Designing a minibinder for a Micromonospora Uma2 family endonuclease

Target sequence: MTPSPTLGHQDIASLLWLWLRAHAPEHLRATQAVGVALDAKNTRQPDVLLRRADVRADRSLLQPEDVVLAVEVVSPGTRRIDRFAKPAEYAAAGIPFYWRIEQDPVHVYAYRLSDRLSLGGERQYELVADSAELIALAEPFEIKLPVAELTG

Starting binder sequence: GMSKEEEKEYKERLKLLKQAIKNLPELTEAYIADLKDIRKAFKDGNATEDYIKEKKEHGPLYGKFFKKYIKDIKAFP

Backbone model:
């Protein structure tokens, strides 16, 4: 049985969802608690994601092409290897943006899908920004996220 | 001298190398930390069958990413 997320984890995820709902352009929608079918045998549920707004409301599972950003909040109970395995899975599925959020202190690591494959022919992410204070990005939309917004 | 195309390719290869060089120590630190947690769990009597089963699944993943990053480093000319 997988342990429930901590209160800190849930607070960060919920506050990020709220911020994204308030600031994302109309063609994008922040979503929680919905799985993404990364391939025929691998489904993952990002802690927060940003999807195309035009996905039908009766869908309960997203395809990778529906998802613009996947976000993972790292908790003490998280497998340490997930810092490497989860982004590799999201990148292989072609999801354009990925954020990893560490706790204590809250620190956001923002990645984009690289234009080049790895030498093994695999899609991969590259880090574009990281901060415990302010995340400023041009993609997937103009973002100026004070990290304090994620701590209340 | 290098052509413009060769210079662009070199810059992109260097970017991949820098990513691998950054990722490899982080992966190593994570692996060592997991091993320390396992050692502590045994010392504290907390190494249940479920705990050990979960941790055994991590080893092949570490191996996969070590090979990936080492390959990226070796490919840099």
């Amino acid at each position: 049985m997988t342990p429930s997320p901590t209160l800190g984890h849930q607070d960060i995820a919920s506050l990020l969802w709220l911020w994204l709902r308030a600031h994302a352009p109309e063609h994008l929608r922040a979503t929680q608690a919905v799985g993404v079918a990364l391939d025929a045998k691998n489904t993952r549920q990002p802690d927060v994601l940003l999807r195309r707004a035009d996905v039908r409301a009766d869908r309960s599972l997203l395809q990778p092409e529906d998802v613009v950003l996947a976000v993972e909040v790292v908790s003490p109970g998280t497998r340490r290897i997930d810092r490497f395995a989860k982004p590799a899975e999201y990148a292989a599925a072609g999801i354009p943006f990925y954020w990893r959020i560490e706790q204590d202190p809250v620190h956001v690591y923002a990645y984009r899908l690289s234009d080049r494959l790895s030498l093994g022919g695999e899609r991969q992410y590259e880090l574009v920004a990281d901060s415990a204070e302010l995340i400023a990005l041009a993609e997937p939309f103009e973002i100026k996220l004070p990290v304090a917004e994620l701590t209340g | 001298g290098m052509s413009k195309e060769e210079e662009k390719e070199y810059k992109e290869r260097l970017k991949l190398l820098k990513q691998a060089i950054k990722n490899l120590p982080e992966l190593t630190e994570a692996y060592i930390a997991d091993l320390k947690d396992i050692r502590k769990a045994f010392k504290d009597g907390n190494a249940t069958e479920d705990y050990i089963k979960e941790k055994k699944e991590h080893g092949p993943l570490y191996g996969k990413f070590f090979k990936k990053y080492i390959k990226d480093i070796k490919a840099f000319p």

All structures and effects described here come from computer prediction, and none was measured in a binding experiment.

1. Problem: The template, meaning the best binder so far, is initially the starting design. Its Asp34, in the first helix, lies against target Arg80 and forms a salt bridge with it. What does the replacement Asp34→Gly do? Solution: It is predicted to diminish binding greatly, and the template is kept. The variant cannot be placed reliably on the target, so its contacts are unknown. Glycine offers arginine neither a charge nor a side chain to rest on, and it may also loosen the helix.

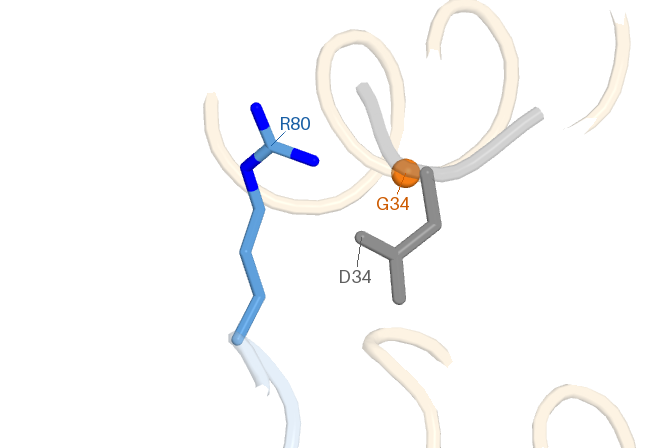
Asp34→Gly overlaid on the template's pose near target Arg80, with the old side chain gray, the new residue orange and target residues blue. Each close-up shows one of several predicted models, with close polar atoms joined by dashes; the text counts only contacts that most of the models share.

2. Problem: Binder Phe65, in the second helix, covers target Phe84, Ala85 and Ala88. How does Phe65→His fare? Solution: Predicted binding is sharply diminished, so phenylalanine stays. Again no trustworthy arrangement of the complex emerges. Histidine retains a ring, but a smaller and more polar one, which probably suits this nonpolar face of a target helix poorly.

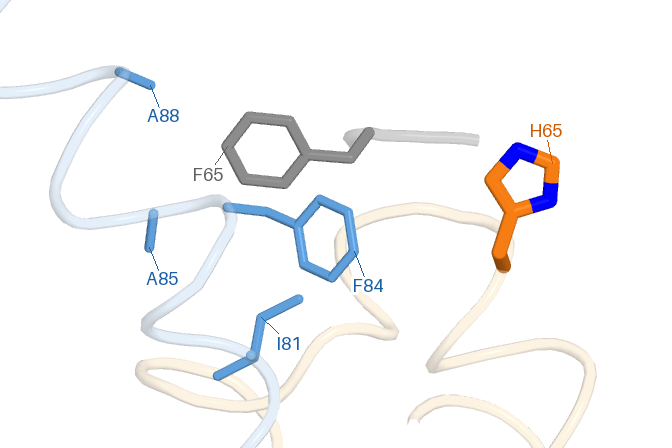
Phe65→His overlaid on the template's pose, with target Ile81, Phe84, Ala85 and Ala88.

3. Problem: Binder Leu27, in the first helix, rests on target Phe84, while Glu57, in the second, has no lasting contact with the target. What follows from Leu27→Ile together with Glu57→Met? Solution: The pair is predicted to boost binding, and this variant becomes the template. Ile27 still meets target Phe84, and Met57 makes no regular contact. Binder Arg13 and Leu16 now reach target Leu119, and binder Ala30 reaches Phe84. Binder Lys15 loses its salt bridge to target Glu126, and binder Gln19 lets go of Tyr125 and Glu126. Trading polar links for nonpolar packing may explain the gain, but neither replacement can be credited alone.

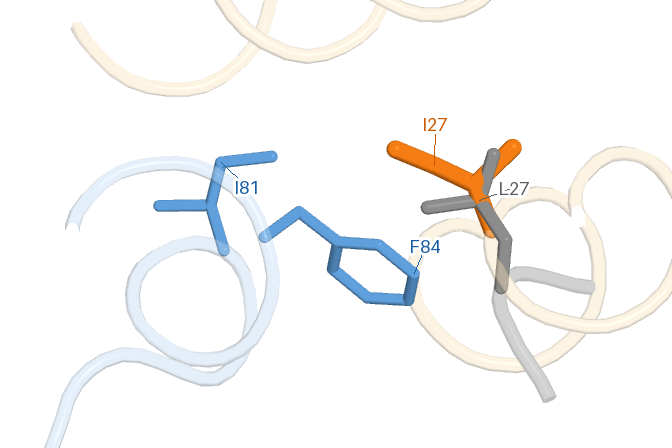
Leu27→Ile with target Ile81 and Phe84.

4. Problem: In the binder's second helix, His58 leans on target Arg79 and Ile81. What is the effect of His58→Leu? Solution: The model predicts a boost in binding, and Leu58 is carried forward. The leucine only grazes target Ile81. Binder Ala30 shifts from target Phe84 to Arg80, and binder Lys55 no longer sits near the like charge of Arg80. Relief of that repulsion, or a steadier helix, seems a likelier cause than any direct contact by leucine.

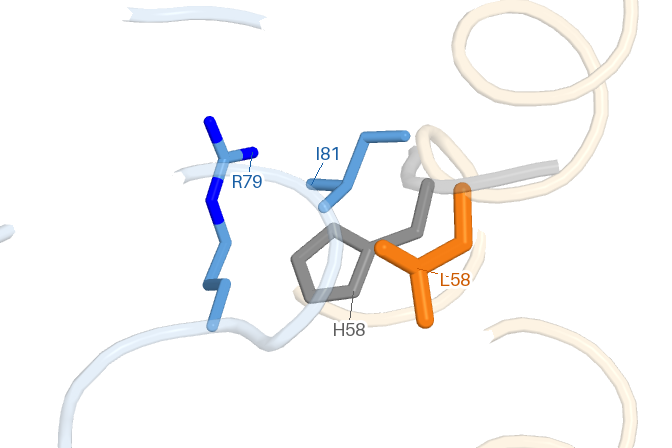
His58→Leu with target Arg79 and Ile81.

5. Problem: Glu26, in the binder's first helix, lies against target Phe84. Does Glu26→Leu alter the picture? Solution: Predicted binding is essentially unchanged, and the template stands. Leucine touches the same ring. The carbon stem of glutamate may already supply all the packing this position can use.

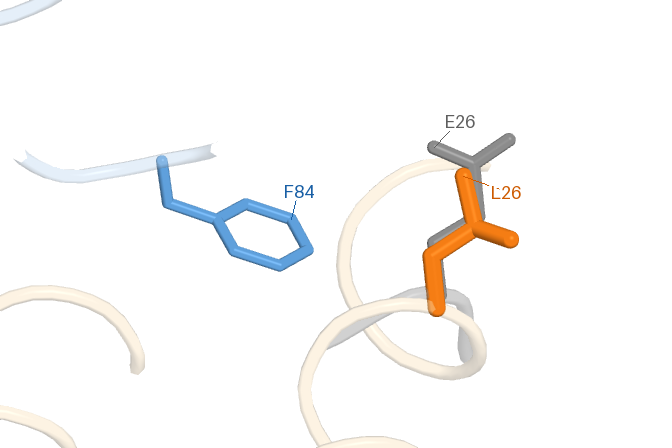
Glu26→Leu with target Phe84.

6. Problem: Near the end of the binder's second helix, Phe76 contacts Leu119 in a target loop. What happens with Phe76→Tyr? Solution: This replacement is predicted to diminish binding and is dropped. Tyrosine still meets target Leu119, but binder Arg13 loses its contact with that residue. The added hydroxyl may be awkward in a nonpolar cluster that phenylalanine fits closely.

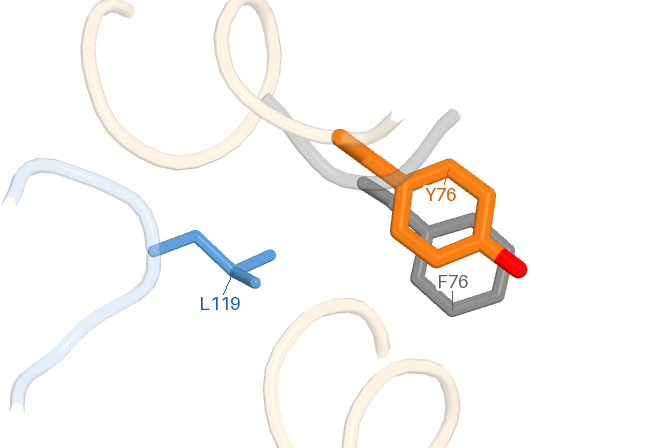
Phe76→Tyr with target Leu119.

7. Problem: Binder Asp37, in the first helix, forms a salt bridge with target Arg80. What comes of Asp37→Gln? Solution: Binding is diminished in the prediction, so Asp37 remains. Glutamine merely brushes target Gly77, and binder Asp34 also loses its salt bridge to Arg80. Asp34 instead touches target Arg79 and hydrogen bonds to the Arg80 backbone, while binder Ala30 regains target Phe84. These contacts apparently cannot make up for the lost charge pairing.

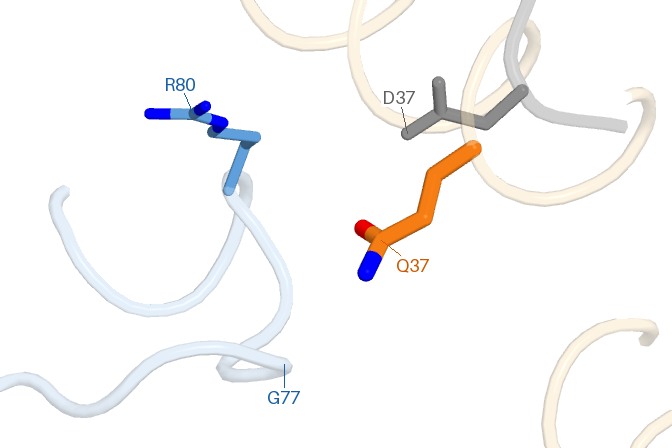
Asp37→Gln with target Gly77 and Arg80.

8. Problem: In the binder's first helix, Leu17 just reaches target Leu119, and Ile27 sits against target Ile81 and Phe84. How do Leu17→Ile and Ile27→Tyr perform together? Solution: They are predicted to diminish binding severely, and neither is kept. Ile17 rests more fully on Leu119, while Tyr27 touches Phe84 but not Ile81. Binder Lys68 gains packing on target Glu122. However, binder Glu9 loses its salt bridge to target Arg116, binder Phe65 leaves Ala88, and binder Lys71 loses its hydrogen bond to the Gly120 backbone. The bulky tyrosine could be displacing the binder, although the two effects cannot be separated.

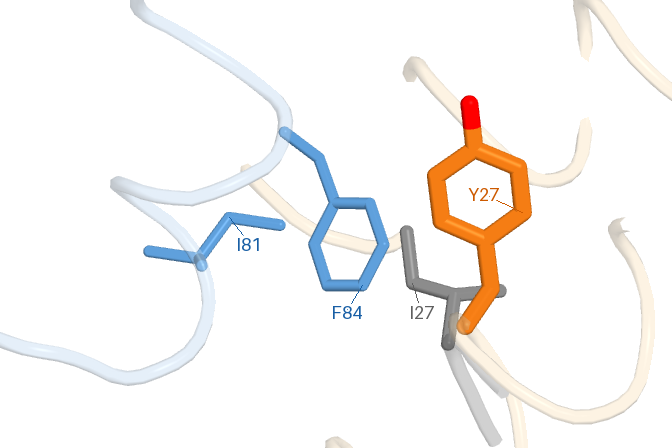
Ile27→Tyr with target Ile81 and Phe84.

9. Problem: Pro25 lies within the binder's first helix and has no consistent contact with the target. What does Pro25→Gly bring? Solution: A boost in binding is predicted, and the variant takes over as template. Glycine also stays clear of the target. Binder Ala30 picks up target Phe84, while binder Lys71 gives up its hydrogen bond to the backbone of target Gly120. The contacts explain little here. Removing proline's rigid ring may let the helix settle more comfortably beside Phe84.

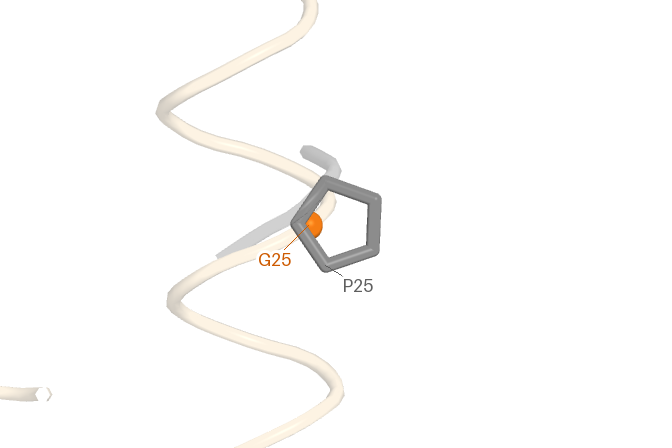
Pro25→Gly, with no target residue near enough to be drawn.

10. Problem: Binder Leu61, in the second helix, is in contact with target Ile81. What is expected of Leu61→Phe? Solution: It is predicted to diminish binding, leaving the template as it was. Phenylalanine reaches both Arg79 and Ile81 on the target, but binder Ile27 loses its hold on Ile81. The larger ring probably crowds a site that several binder side chains share.

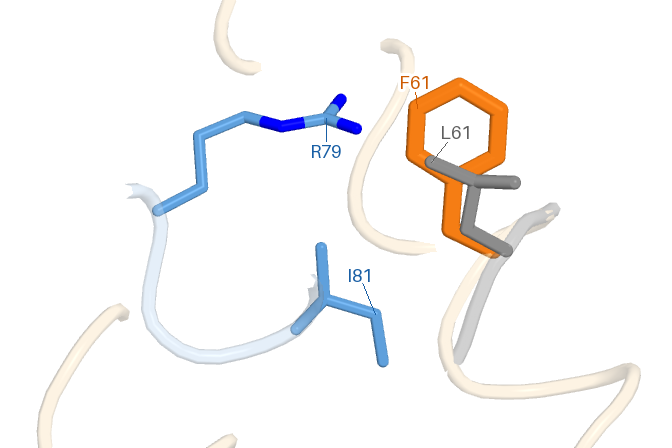
Leu61→Phe with target Arg79 and Ile81.

11. Problem: Asp72, in the binder's second helix, hydrogen bonds to target Ser118 and to the backbone of target Gly120. How does Asp72→Gln compare? Solution: The prediction shows about the same binding, and aspartate is retained. Glutamine lies against Ser118 and Leu119 without those hydrogen bonds. Binder Lys68 loses its salt bridge to target Glu122, and binder Lys71 moves off Gly120. Either the new packing compensates, or these polar links contribute little.

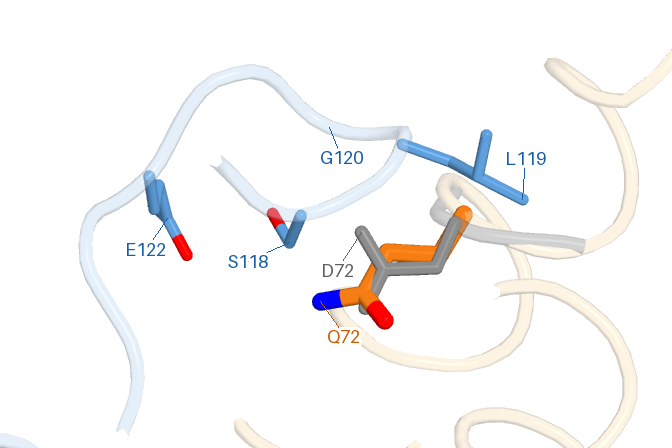
Asp72→Gln with target Ser118, Leu119, Gly120 and Glu122.

12. Problem: One helical turn beyond Asp72, with its hydrogen bonds to target Ser118 and Gly120, binder Ala75 nestles against target Leu119. What results from combining Asp72→Glu and Ala75→Ile? Solution: Predicted binding is diminished, and both replacements are set aside. Glu72 keeps the bond to Ser118 and touches Leu119, but it loses the Gly120 bond and approaches the like charge of target Glu122. Ile75 only skims Leu119 and Gly120. Binder Leu16 gains target Arg116, while binder Lys71 loses Gly120. Repulsion at position 72, extra bulk at 75, or both could be responsible.

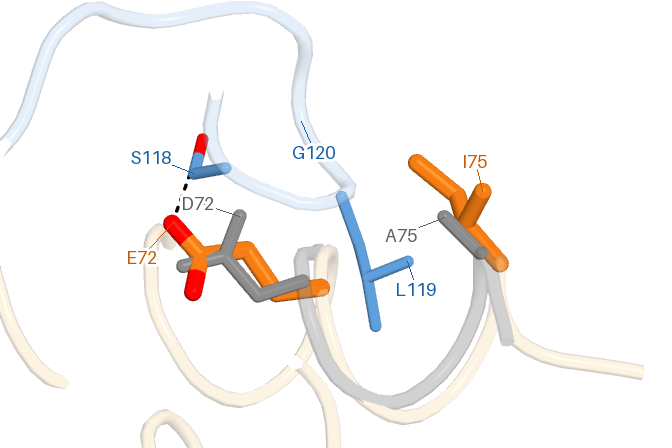
Asp72→Glu and Ala75→Ile with target Ser118, Leu119 and Gly120.

13. Problem: Binder Glu26 still rests on target Phe84. What does removing its charge with Glu26→Gln do? Solution: No appreciable change in binding is predicted, so the template is unaltered. Glutamine keeps the Phe84 contact, and binder Glu12 gains a salt bridge to target Arg116 without evident benefit. As with leucine, the contact at position 26 seems not to need a negative charge.

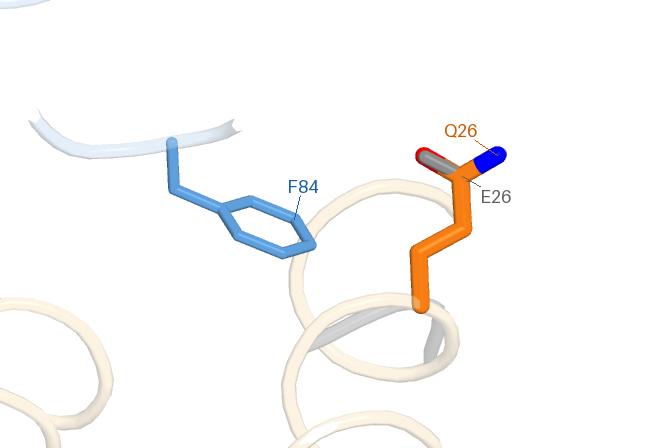
Glu26→Gln with target Phe84.

14. Problem: Binder Glu9, in the first helix, forms a salt bridge with target Arg116, and binder Leu58 lightly touches target Ile81. What is the joint effect of Glu9→Asp and Leu58→Gln? Solution: Binding is predicted to stay roughly level, and the pair is not adopted. Asp9 preserves the salt bridge, Gln58 lies against target Arg79 and Ile81, and binder Glu54 pairs with Arg79. Both positions appear to have some latitude, though opposing effects could be cancelling.

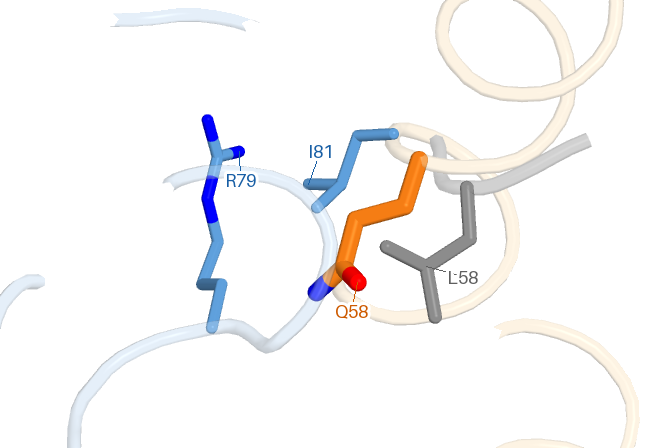
Leu58→Gln with target Arg79 and Ile81.

15. Problem: Binder Phe76 presses its aromatic ring against target Leu119. How does Phe76→Ile turn out? Solution: The replacement is predicted to diminish binding markedly, and Phe76 stays. Isoleucine still contacts Leu119. Binder Lys68 gains packing on target Glu122, and binder Lys71 leaves target Gly120, changes that hardly account for so large an effect. Taken with the tyrosine variant, this suggests that the site needs both the shape and the nonpolar character of phenylalanine.

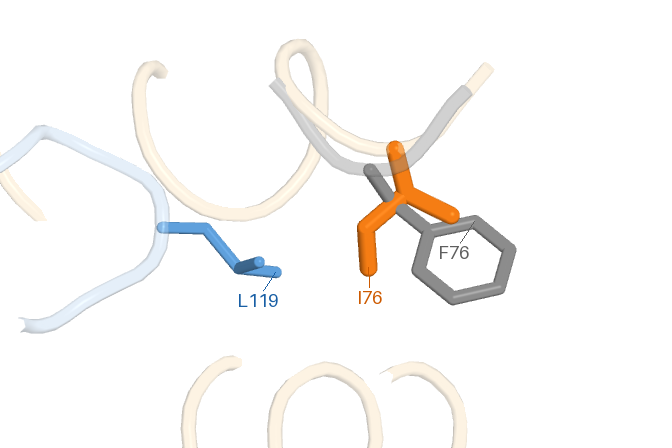
Phe76→Ile with target Leu119.

16. Problem: Leu17, in the binder's first helix, makes only glancing contact with target Leu119. What is the consequence of Leu17→Glu? Solution: Predicted binding is greatly diminished, so leucine is kept. Glutamate finds no stable partner on the target. Binder Leu16, Ala30 and Lys71 lose target Leu119, Phe84 and Gly120 respectively, while binder Tyr69 gains Phe84. Leu17 may support the nonpolar packing that positions the binder's helices, where a charge would be disruptive.

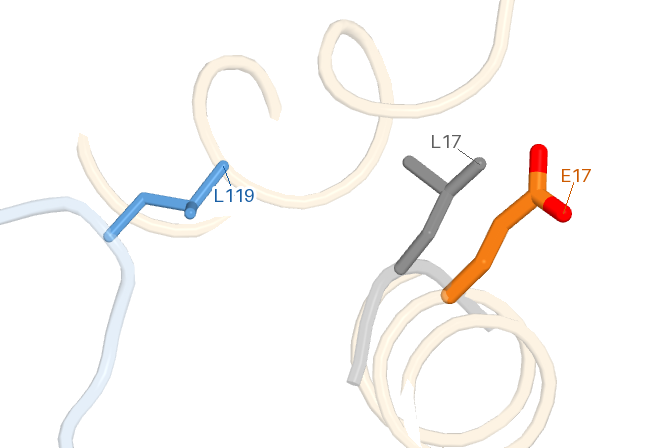
Leu17→Glu with target Leu119.

17. Problem: Binder Leu61 sits against target Ile81. What about its isomer, in Leu61→Ile? Solution: The model finds binding little changed, and the template stays. Isoleucine keeps the Ile81 contact, with nothing gained or lost elsewhere. Given the phenylalanine result, size probably matters more here than the pattern of branching.

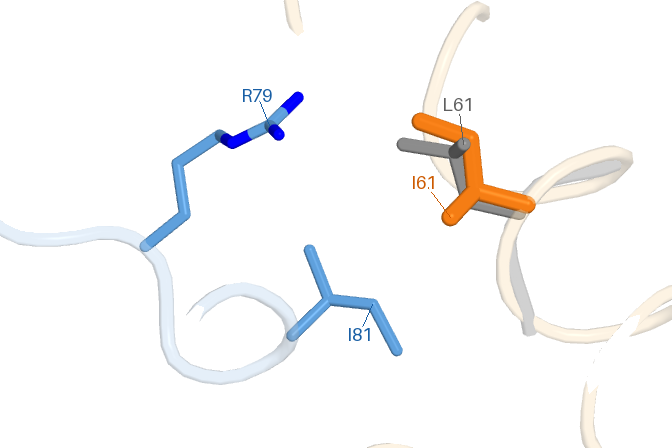
Leu61→Ile with target Arg79 and Ile81.

18. Problem: Binder Glu26 lies beside the ring of target Phe84. What does the charge reversal Glu26→Lys produce? Solution: It leaves predicted binding much as it was and is not carried forward. Lysine rests on Phe84, although binder Ala30 loses that contact. Glutamate, leucine, glutamine and lysine all perform alike, suggesting that a stretch of carbon chain is enough here.

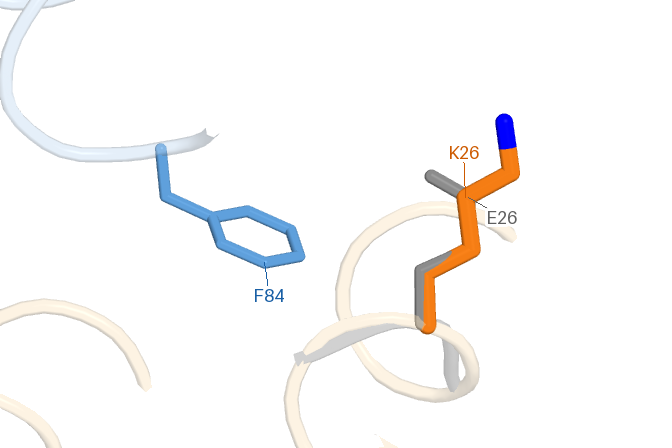
Glu26→Lys with target Phe84.

19. Problem: Lys68, in the binder's second helix, forms a salt bridge with target Glu122. How does Lys68→Ile affect the complex? Solution: Binding is predicted to hold about steady, and the template is retained. Isoleucine scarcely reaches Glu122, while binder Lys71 gains a hydrogen bond to the backbone of target Gly120. The salt bridge seems dispensable, as the Asp72→Gln variant also suggests, perhaps because water competes for both charges.

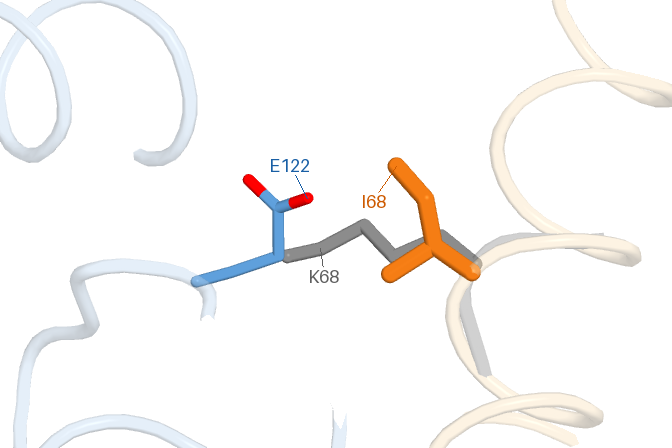
Lys68→Ile with target Glu122.

The best design overall is variant 9, which carries Pro25→Gly, Leu27→Ile, Glu57→Met and His58→Leu. Together these replacements are predicted to boost binding greatly over the starting design, and the interface is modelled with confidence.

Final binder sequence: GMSKEEEKEYKERLKLLKQAIKNLGEITEAYIADLKDIRKAFKDGNATEDYIKEKKMLGPLYGKFFKKYIKDIKAFP

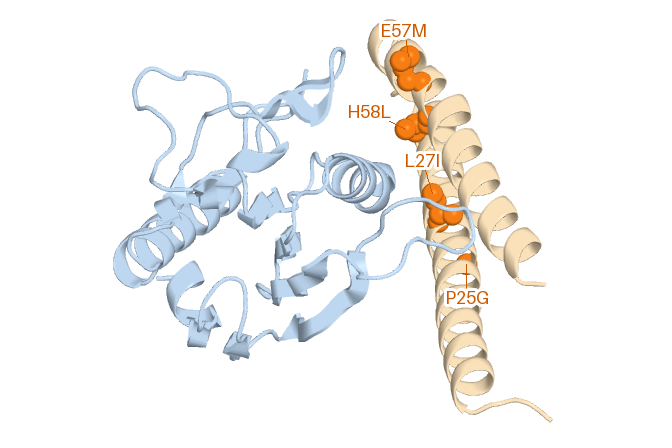
The whole final complex, with the target pale blue, the binder pale orange and the side chains that differ from the start shown as orange spheres.

The predictions favor a binder that covers two nonpolar patches on this target and pairs acidic side chains with its Arg80. On the helical patch of target Ile81, Phe84, Ala85 and Ala88, they favor phenylalanine at binder position 65 and a medium aliphatic side chain at 61, accompanied by binder Ile27, Ala30 and Tyr62. Around target Leu119, they favor phenylalanine at binder position 76 and leucine at 17, with binder Arg13, Leu16 and Ala75 completing the cluster. Aspartates at binder positions 34 and 37 suit Arg80, and either glutamate or aspartate at 9 can pair with target Arg116.

Binder position 26 is tolerant, and the polar links from 68 and 72 appear replaceable. Positions with little direct contact also count, since the predictions prefer glycine to proline at 25 and leucine to histidine at 58. They disfavor removing either aspartate near Arg80, placing histidine at 65, charging position 17, enlarging 61 to phenylalanine, and exchanging Phe76 for tyrosine or isoleucine. Tyr27 with Ile17, and Glu72 with Ile75, are disfavored as pairs, with their individual effects unresolved.